# Editing a minibinder against a Citrobacter putative fimbrial usher protein

Target sequence (possibly a single domain of the protein): MFETFSGRNYLVNAVIPGNIAPPVGAIVRDAKGRNQGLVGLHGALYASGVEDNSRLEVRWGSHTNEHCFIQMPDNHHQPVKKIGYTQITAQCVGS

Starting binder, 74 residues: MSEPEEIAELMKSMFKGIKKYPLPYRKEALENLRDLIKTVEKNMKLSKKVRKELKELKKEVEKEIKKVEKEMKQ

The two are predicted to dock like this:
Amino acid sequence: MFETFSGRNYLVNAVIPGNIAPPVGAIVRDAKGRNQGLVGLHGALYASGVEDNSRLEVRWGSHTNEHCFIQMPDNHHQPVKKIGYTQITAQCVGS
Amino acid sequence: MSEPEEIAELMKSMFKGIKKYPLPYRKEALENLRDLIKTVEKNMKLSKKVRKELKELKKEVEKEIKKVEKEMKQ
């Protein structure tokens, strides 16, 4: 018996082009608005239950310049880690 | 620093950052942190030390949620 796929866990070092990390406490959500995680110090965020190829929104306010997006990789050929997380560096892009 | 210790320190930093924000954002972020801690406790192999640290953090987060809920009902 194998578990239903529930997404992958990541530690993401988020890099905003032009030098500013997302603020500590920013909320990470998927395209359906589901809570995936939060931003800590130095642009590091922990995101749980992330689907392959998903696009995450990192938001710290209601204005259009108070968010950015991270394109998560497609790792479907790698086993889902039940314990721990995958560490990546990714750009968080606004526009 | 080990993988679980890094996550615990990250979550402590999240808590500190959240406390500075106004309502209702602060409450939403606190609830997300509580749920994230629960997820890590379930999904990560933790030493006794780290598990205790996360349990204590979760307790403080839950206490802060209750405080914020009273604040919002005033």
């Amino acid at each position: 018996m194998f578990e239903t796929f529930s997404g992958r866990n990541y530690l993401v070092n988020a890099v905003i082009p032009g030098n500013i990390a997302p603020p500590v406490g920013a909320i990470v959500r998927d395209a359906k608005g589901r809570n995936q995680g939060l931003v800590g110090l130095h642009g590091a965020l922990y995101a749980s239950g992330v689907e392959d190829n998903s696009r995450l929104e990192v938001r710290w306010g209601s204005h259009t310049n108070e968010h950015c997006f991270i394109q998560m990789p497609d790792n479907h050929h790698q086993p889902v880690k039940k314990i721990g997380y995958t560490q990546i560096t990714a750009q968080c892009v606004g526009s | 620093m080990s993988e679980p210790e890094e996550i615990a320190e990250l979550m402590k930093s999240m808590f500190k950052g959240i406390k500075k924000y106004p309502l209702p954002y602060r409450k939403e972020a606190l609830e997300n942190l509580r749920d994230l801690i629960k997820t890590v406790e379930k999904n990560m192999k933790l030493s006794k030390k780290v598990r205790k640290e996360l349990k204590e953090l979760k307790k403080e987060v839950e206490k802060e949620i209750k405080k914020v809920e009273k604040e919002m009902k005033q």

The site spans several of the target's strands, including Ile27, Arg29, Leu38 to Leu41 and Ala44 to Tyr46, with loop residues such as Val24, Gly84 and Tyr85. The binder meets it with its first two helices and their adjoining loops.

All structures and outcomes here are computed predictions, not measurements. Each mutant carries edits to the binder and is compared with the baseline, the best design up to that point.

## Leucine 10 to alanine

Leu10, in the binder's first helix, rests on the target's Gly40 and Ala44. Does alanine here favor or disfavor binding?

Result: It strongly disfavors predicted binding. The mutant cannot be placed reliably on the target. Glycine and alanine offer little side chain of their own, so the binder probably has to supply the bulk that fills this spot.

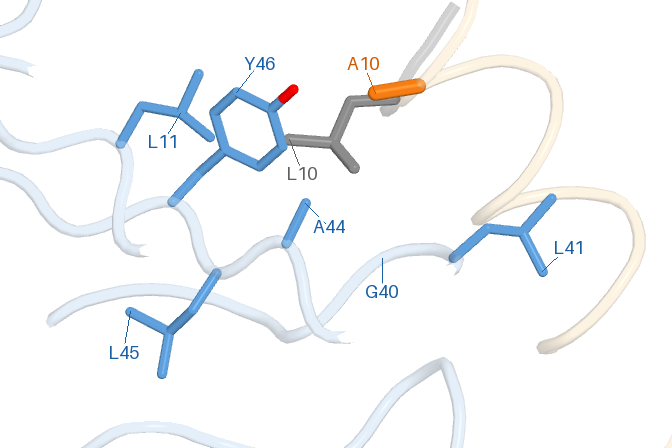
Leucine 10 to alanine near the target's Gly40 and Ala44, with the old side chain gray, the new one orange and target residues blue. In every panel, a dashed line is a polar contact in that particular model; the text follows the consensus of the predictions, so the two can differ.

## Serine 13 to methionine and isoleucine 18 to valine

Both sit in the first helix. Ser13 touches the target's Leu41 and hydrogen-bonds to its backbone, while Ile18 grazes the target's Gly25 and Leu38. Could these edits weaken the interaction?

Result: Yes, a large loss is predicted, and the binding arrangement becomes uncertain. Methionine lacks serine's hydroxyl and valine has less reach than isoleucine, but the two effects cannot be separated.

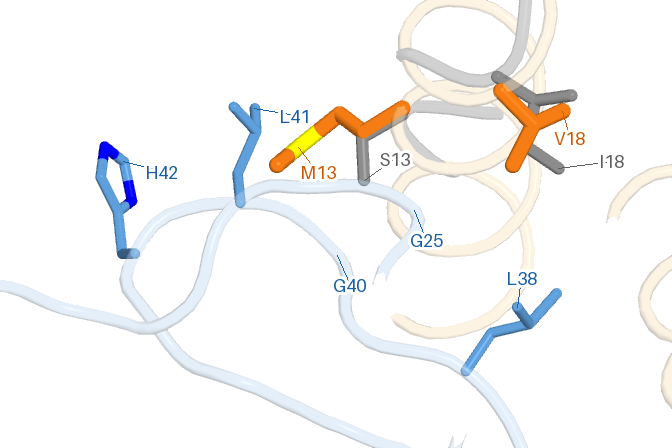
Serine 13 to methionine and isoleucine 18 to valine, laid onto the baseline's pose, near the target's Gly25, Leu38 and Leu41.

## Leucine 10 to phenylalanine and glutamate 28 to glycine

Leu10 covers the target's Gly40 and Ala44. Glu28, in the second helix, lies against the target's Ile27 and forms a salt bridge with its Arg29. Is this pair worth trying?

Result: Probably not; binding is predicted to fall sharply. No dependable pose emerges. The rigid ring may fit poorly, while glycine removes the charge and tends to loosen helices. Either edit could be responsible.

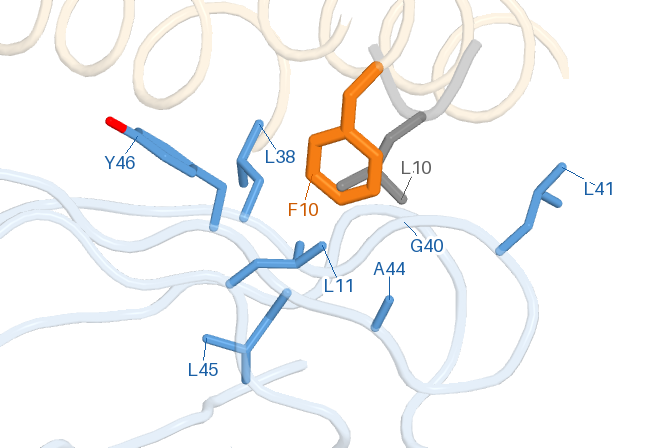
Leucine 10 to phenylalanine near the target's Gly40, Ala44 and Tyr46.

## Serine 13 to glutamine

Ser13 sits against the target's Leu41, bonded to its backbone. With the longer, still polar glutamine, does binding go up, go down or stay flat?

Result: Down, in the prediction. Gln13 keeps both the hydrogen bond and the contact, so these do not explain the loss. A flexible side chain may pay more to hold the same bond in place.

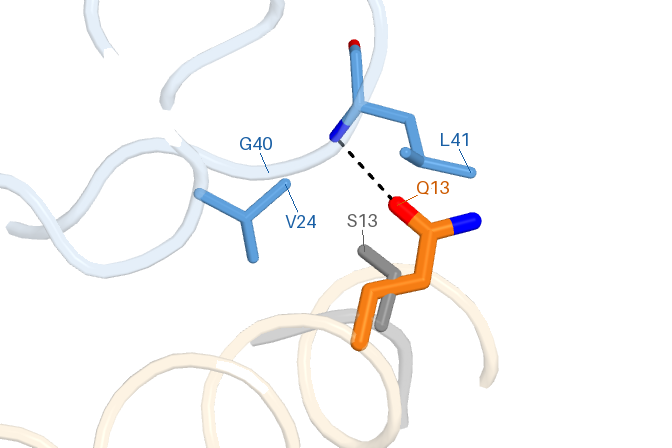
Serine 13 to glutamine near the target's Val24, Gly40 and Leu41.

## Serine 13 to aspartate

This edit swaps the hydroxyl of Ser13, beside the target's Leu41, for a short, charged group. What is the consequence for target engagement?

Result: Weaker engagement is expected. Asp13 still touches Leu41, but the backbone hydrogen bond is gone. An unpaired charge probably sits poorly next to a leucine.

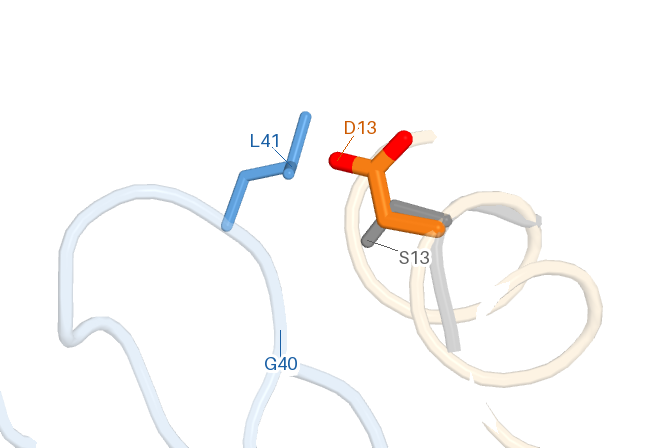
Serine 13 to aspartate beside the target's Gly40 and Leu41.

## Isoleucine 7 to threonine

Ile7, in the first helix, leans on the target's Tyr46 and Tyr85. Briefly, what does threonine do to binding?

Result: It impairs predicted binding and leaves the binder's placement in doubt. Threonine keeps isoleucine's branching but is smaller and polar, which likely makes it a poorer partner for aromatic rings.

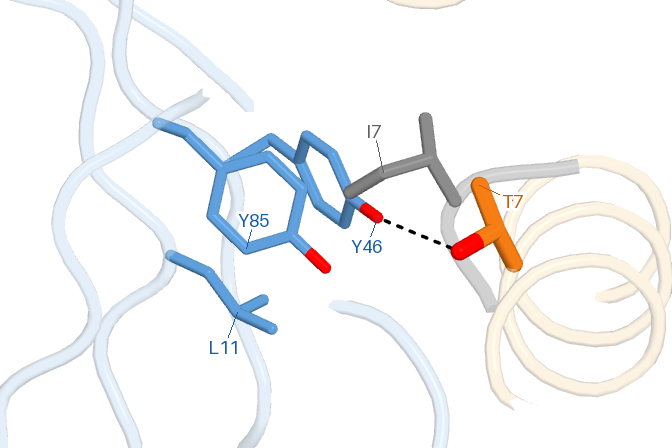
Isoleucine 7 to threonine near the target's Leu11, Tyr46 and Tyr85.

## Leucine 36 to methionine

Leu36, in the second helix, contacts the target's Gly37 and Tyr46. Does an unbranched methionine favor or disfavor binding?

Result: It is predicted to disfavor binding. Met36 keeps those neighbors and also reaches the target's Leu38, so the contacts do not account for the decline. Touching more of the target need not mean fitting it better.

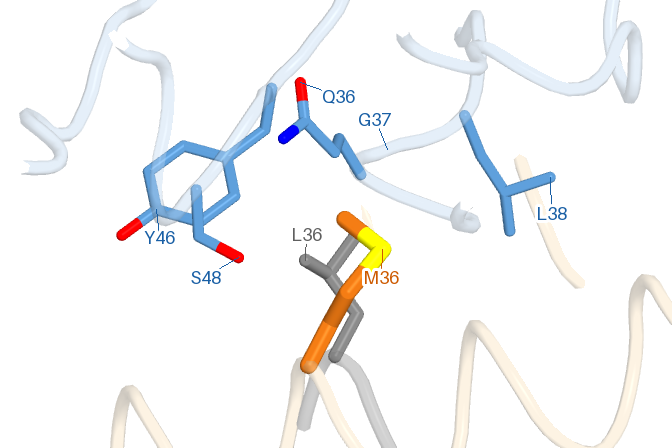
Leucine 36 to methionine near the target's Gly37, Leu38 and Tyr46.

## Methionine 14 to phenylalanine

Met14, in the first helix, lies over the target's Leu38 and Val39. Could phenylalanine weaken the interaction?

Result: Yes, weaker binding is predicted, and the mutant has no well-defined position on the target. Both side chains are hydrophobic, so shape is the likely problem: a broad ring may not fit against this strand.

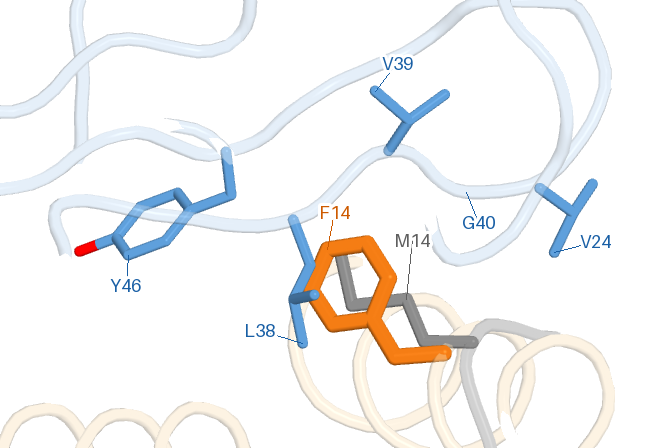
Methionine 14 to phenylalanine near the target's Leu38, Val39 and Gly40.

## Isoleucine 7 to leucine and lysine 55 to glutamate

Ile7 meets the target's Tyr46 and Tyr85. Lys55, in the third helix, has no lasting contact with the target. Is this pair worth trying?

Result: Probably, yes. A gain in binding is predicted, and this mutant becomes the baseline. Leu7 contacts Tyr46, though not Tyr85 in this model, and Glu55 stays out of the interface. The binder's Tyr25 and Asn32 gain hydrogen bonds to the target's backbone at Ile27 and Gly37, respectively. Leucine may seat the binder differently, but this mutant alone cannot credit either edit.

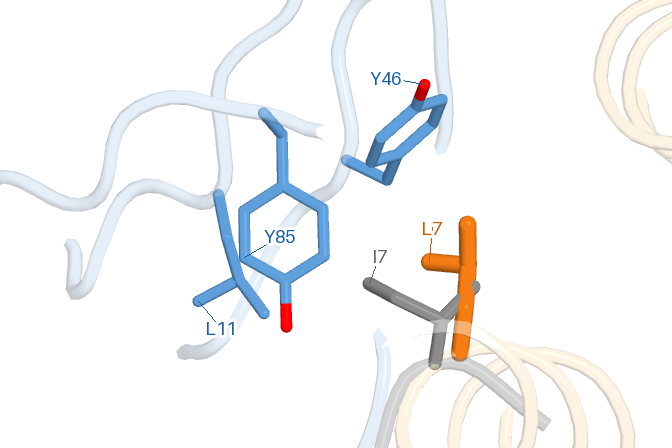
Isoleucine 7 to leucine near the target's Leu11, Tyr46 and Tyr85.

## Leucine 10 to valine

Leu10 sits on the target's Gly40 and Ala44. With valine, one carbon shorter, is binding up, down or flat?

Result: Far down, by prediction. Val10 only skims those residues, and a new hydrogen bond from the backbone of the binder's Glu3 to the target's Tyr85 does not compensate. As with alanine, the side chain seems too short.

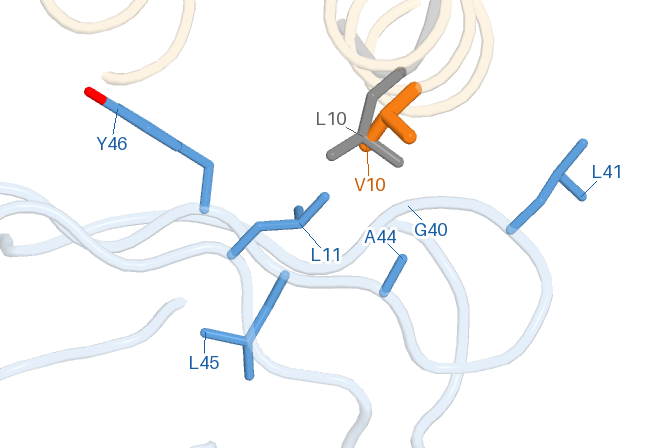
Leucine 10 to valine near the target's Gly40, Ala44 and Leu45.

## Serine 13 to glycine

This edit removes the side chain with which Ser13 touches and bonds to the target's Leu41. What follows for target engagement?

Result: Engagement is predicted to weaken. Gly13 loses Leu41 and only brushes the target's Val24. Given the glutamine and aspartate mutants, serine's advantage is probably that it is at once small, neutral and able to hydrogen-bond.

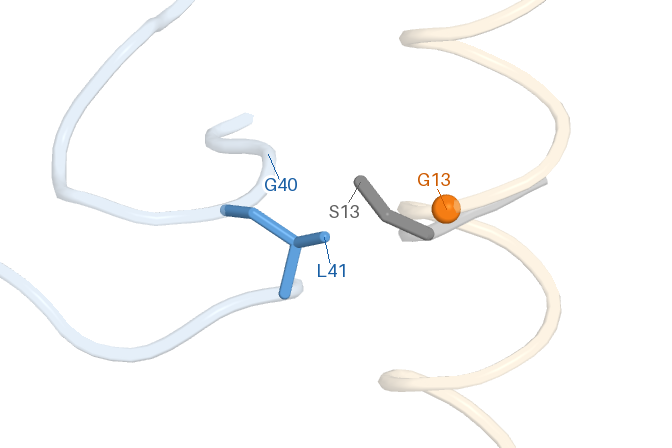
Serine 13 to glycine beside the target's Gly40 and Leu41.

## Glutamate 28 to threonine

Glu28 lies along the target's Ile27 and pairs with its Arg29. Briefly, how does threonine affect binding?

Result: It impairs computed binding. Thr28 hardly reaches either residue, the salt bridge disappears, and the binder's Asn32 loses contact with the target's Leu38. Threonine appears to lack both the length and the charge needed here.

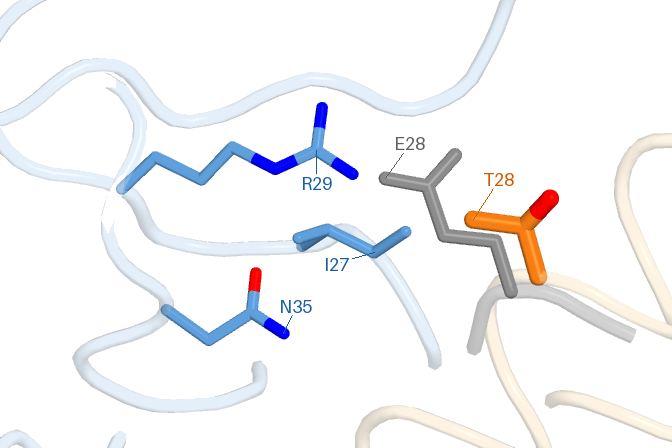
Glutamate 28 to threonine near the target's Ile27, Arg29 and Asn35.

## Methionine 14 to isoleucine

Met14 covers the target's Leu38 and Val39. Does the branched isoleucine favor or disfavor binding?

Result: It favors predicted binding and joins the baseline. Ile14 keeps the same partners, while contacts shift around it. The binder's Glu6 reaches the target's Leu11, and its Leu10 reaches Leu45. The binder's Asn32 trades its hydrogen bond to the target's Gly37 for one to Asn35, Tyr25 loses its bond to the target's Gly25, and Leu33 leaves the target's Leu38. A compact side chain may let the helix settle better than methionine or phenylalanine does.

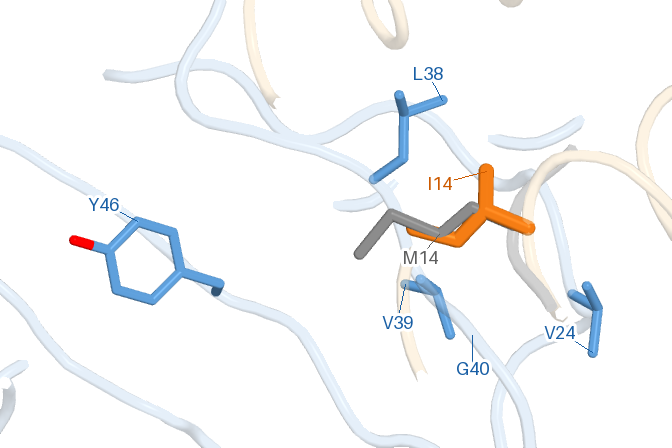
Methionine 14 to isoleucine near the target's Leu38, Val39 and Gly40.

## Glutamate 28 to alanine

Glu28 contacts the target's Ile27 and Arg29. Could alanine, which suits helices well, weaken the interaction?

Result: Yes, it is expected to. Ala28 makes no stable contact, and the binder's Tyr21 leaves the target's Trp60, although the binder's Leu33 and Leu36 pick up the target's Leu38. Together with threonine, this suggests that glutamate's reach and charge matter more than helix preference.

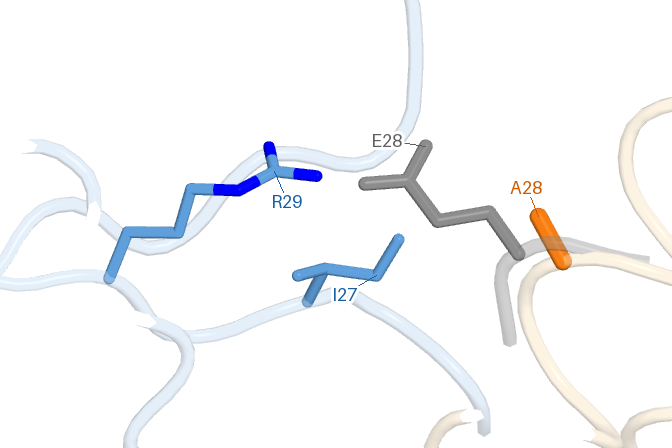
Glutamate 28 to alanine beside the target's Ile27 and Arg29.

## Leucine 7 to isoleucine

In the current baseline, Leu7 touches the target's Tyr46 and Tyr85. Is it worth restoring isoleucine while keeping Glu55?

Result: Probably not; binding is predicted to fall. Ile7 keeps Tyr85 but loses Tyr46. The binder's Glu6 loses its contact with the target's Leu11 and its hydrogen bond to Tyr85, while the binder's Leu33 regains the target's Leu38. This mutant isolates position 7 and supports leucine, whose branch lies farther from the backbone and may meet Tyr46 better.

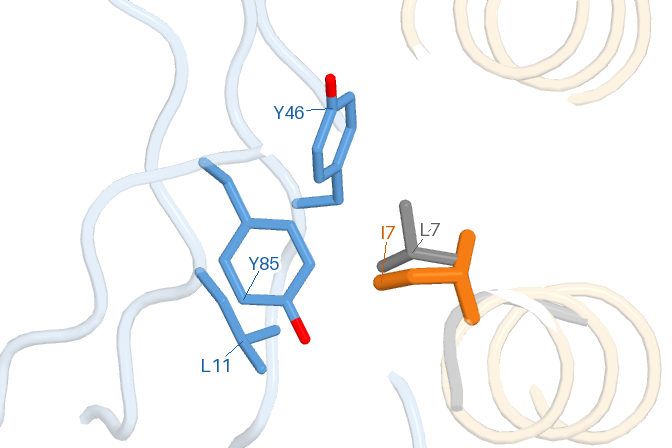
Leucine 7 to isoleucine near the target's Leu11, Tyr46 and Tyr85.

## Methionine 44 to phenylalanine

Met44, in the loop after the second helix, touches the target's Gly84 in the current baseline. With phenylalanine, is binding up, down or flat?

Result: Up, as modelled, and the edit is kept. Phe44 contacts the target's Tyr46 and Tyr85 as well as Gly84, plausibly because its ring fits well among the tyrosines. The binder's Glu3 gains the target's Gly84, and Ile18 gains the target's Leu38. The binder's Asn32 now bonds to the target's Asn35 through its own backbone, and Glu6 loses the target's Leu11.

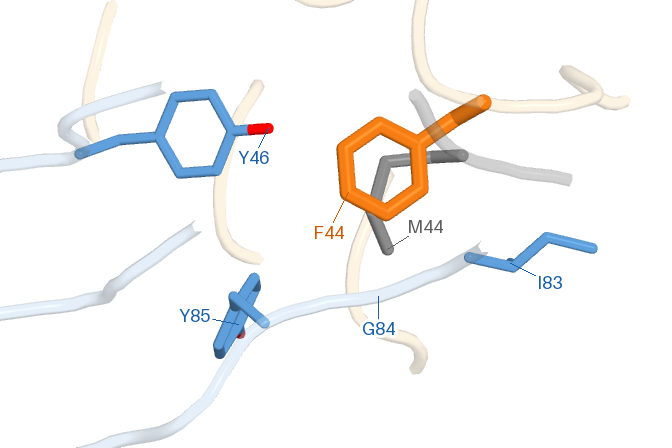
Methionine 44 to phenylalanine near the target's Tyr46, Gly84 and Tyr85.

## What the target wants from a binder

The best design carries isoleucine 7 to leucine, methionine 14 to isoleucine, methionine 44 to phenylalanine and lysine 55 to glutamate. Its interface is confidently modelled, and its predicted binding is far better than the starting binder's.

Final binder: MSEPEELAELMKSIFKGIKKYPLPYRKEALENLRDLIKTVEKNFKLSKKVRKELEELKKEVEKEIKKVEKEMKQ

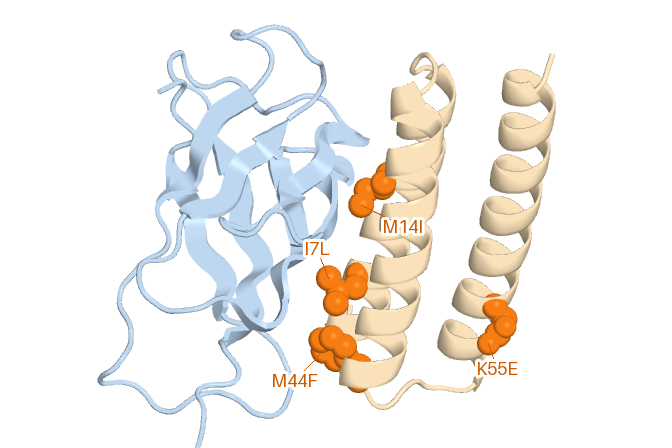
The whole final complex, target pale blue and binder pale orange, with side chains that differ from the start as orange spheres.

The predictions favor hydrophobic side chains matched in shape to each patch. The binder's Leu10 covers the target's Gly40, Ala44 and Leu45, and shortening it is especially costly. Ile14 suits the target's Leu38 to Gly40, and leucine is preferred to methionine at binder position 36, over the target's Gly37. The target's Tyr46 and Tyr85 are best met by the binder's Leu7 and Phe44.

Among polar contacts, the predictions favor a small serine at binder position 13 for the target's Leu41 backbone, and glutamate at 28 for its Arg29. The binder's Tyr21, Tyr25, Asn32 and Asn43 also form hydrogen bonds to the target but are untested, and Glu55 has no demonstrated benefit of its own.

In the binder, the predictions argue against threonine or isoleucine at 7, smaller residues at 10, replacing the serine at 13, an aromatic ring at 14, and short, neutral side chains at 28.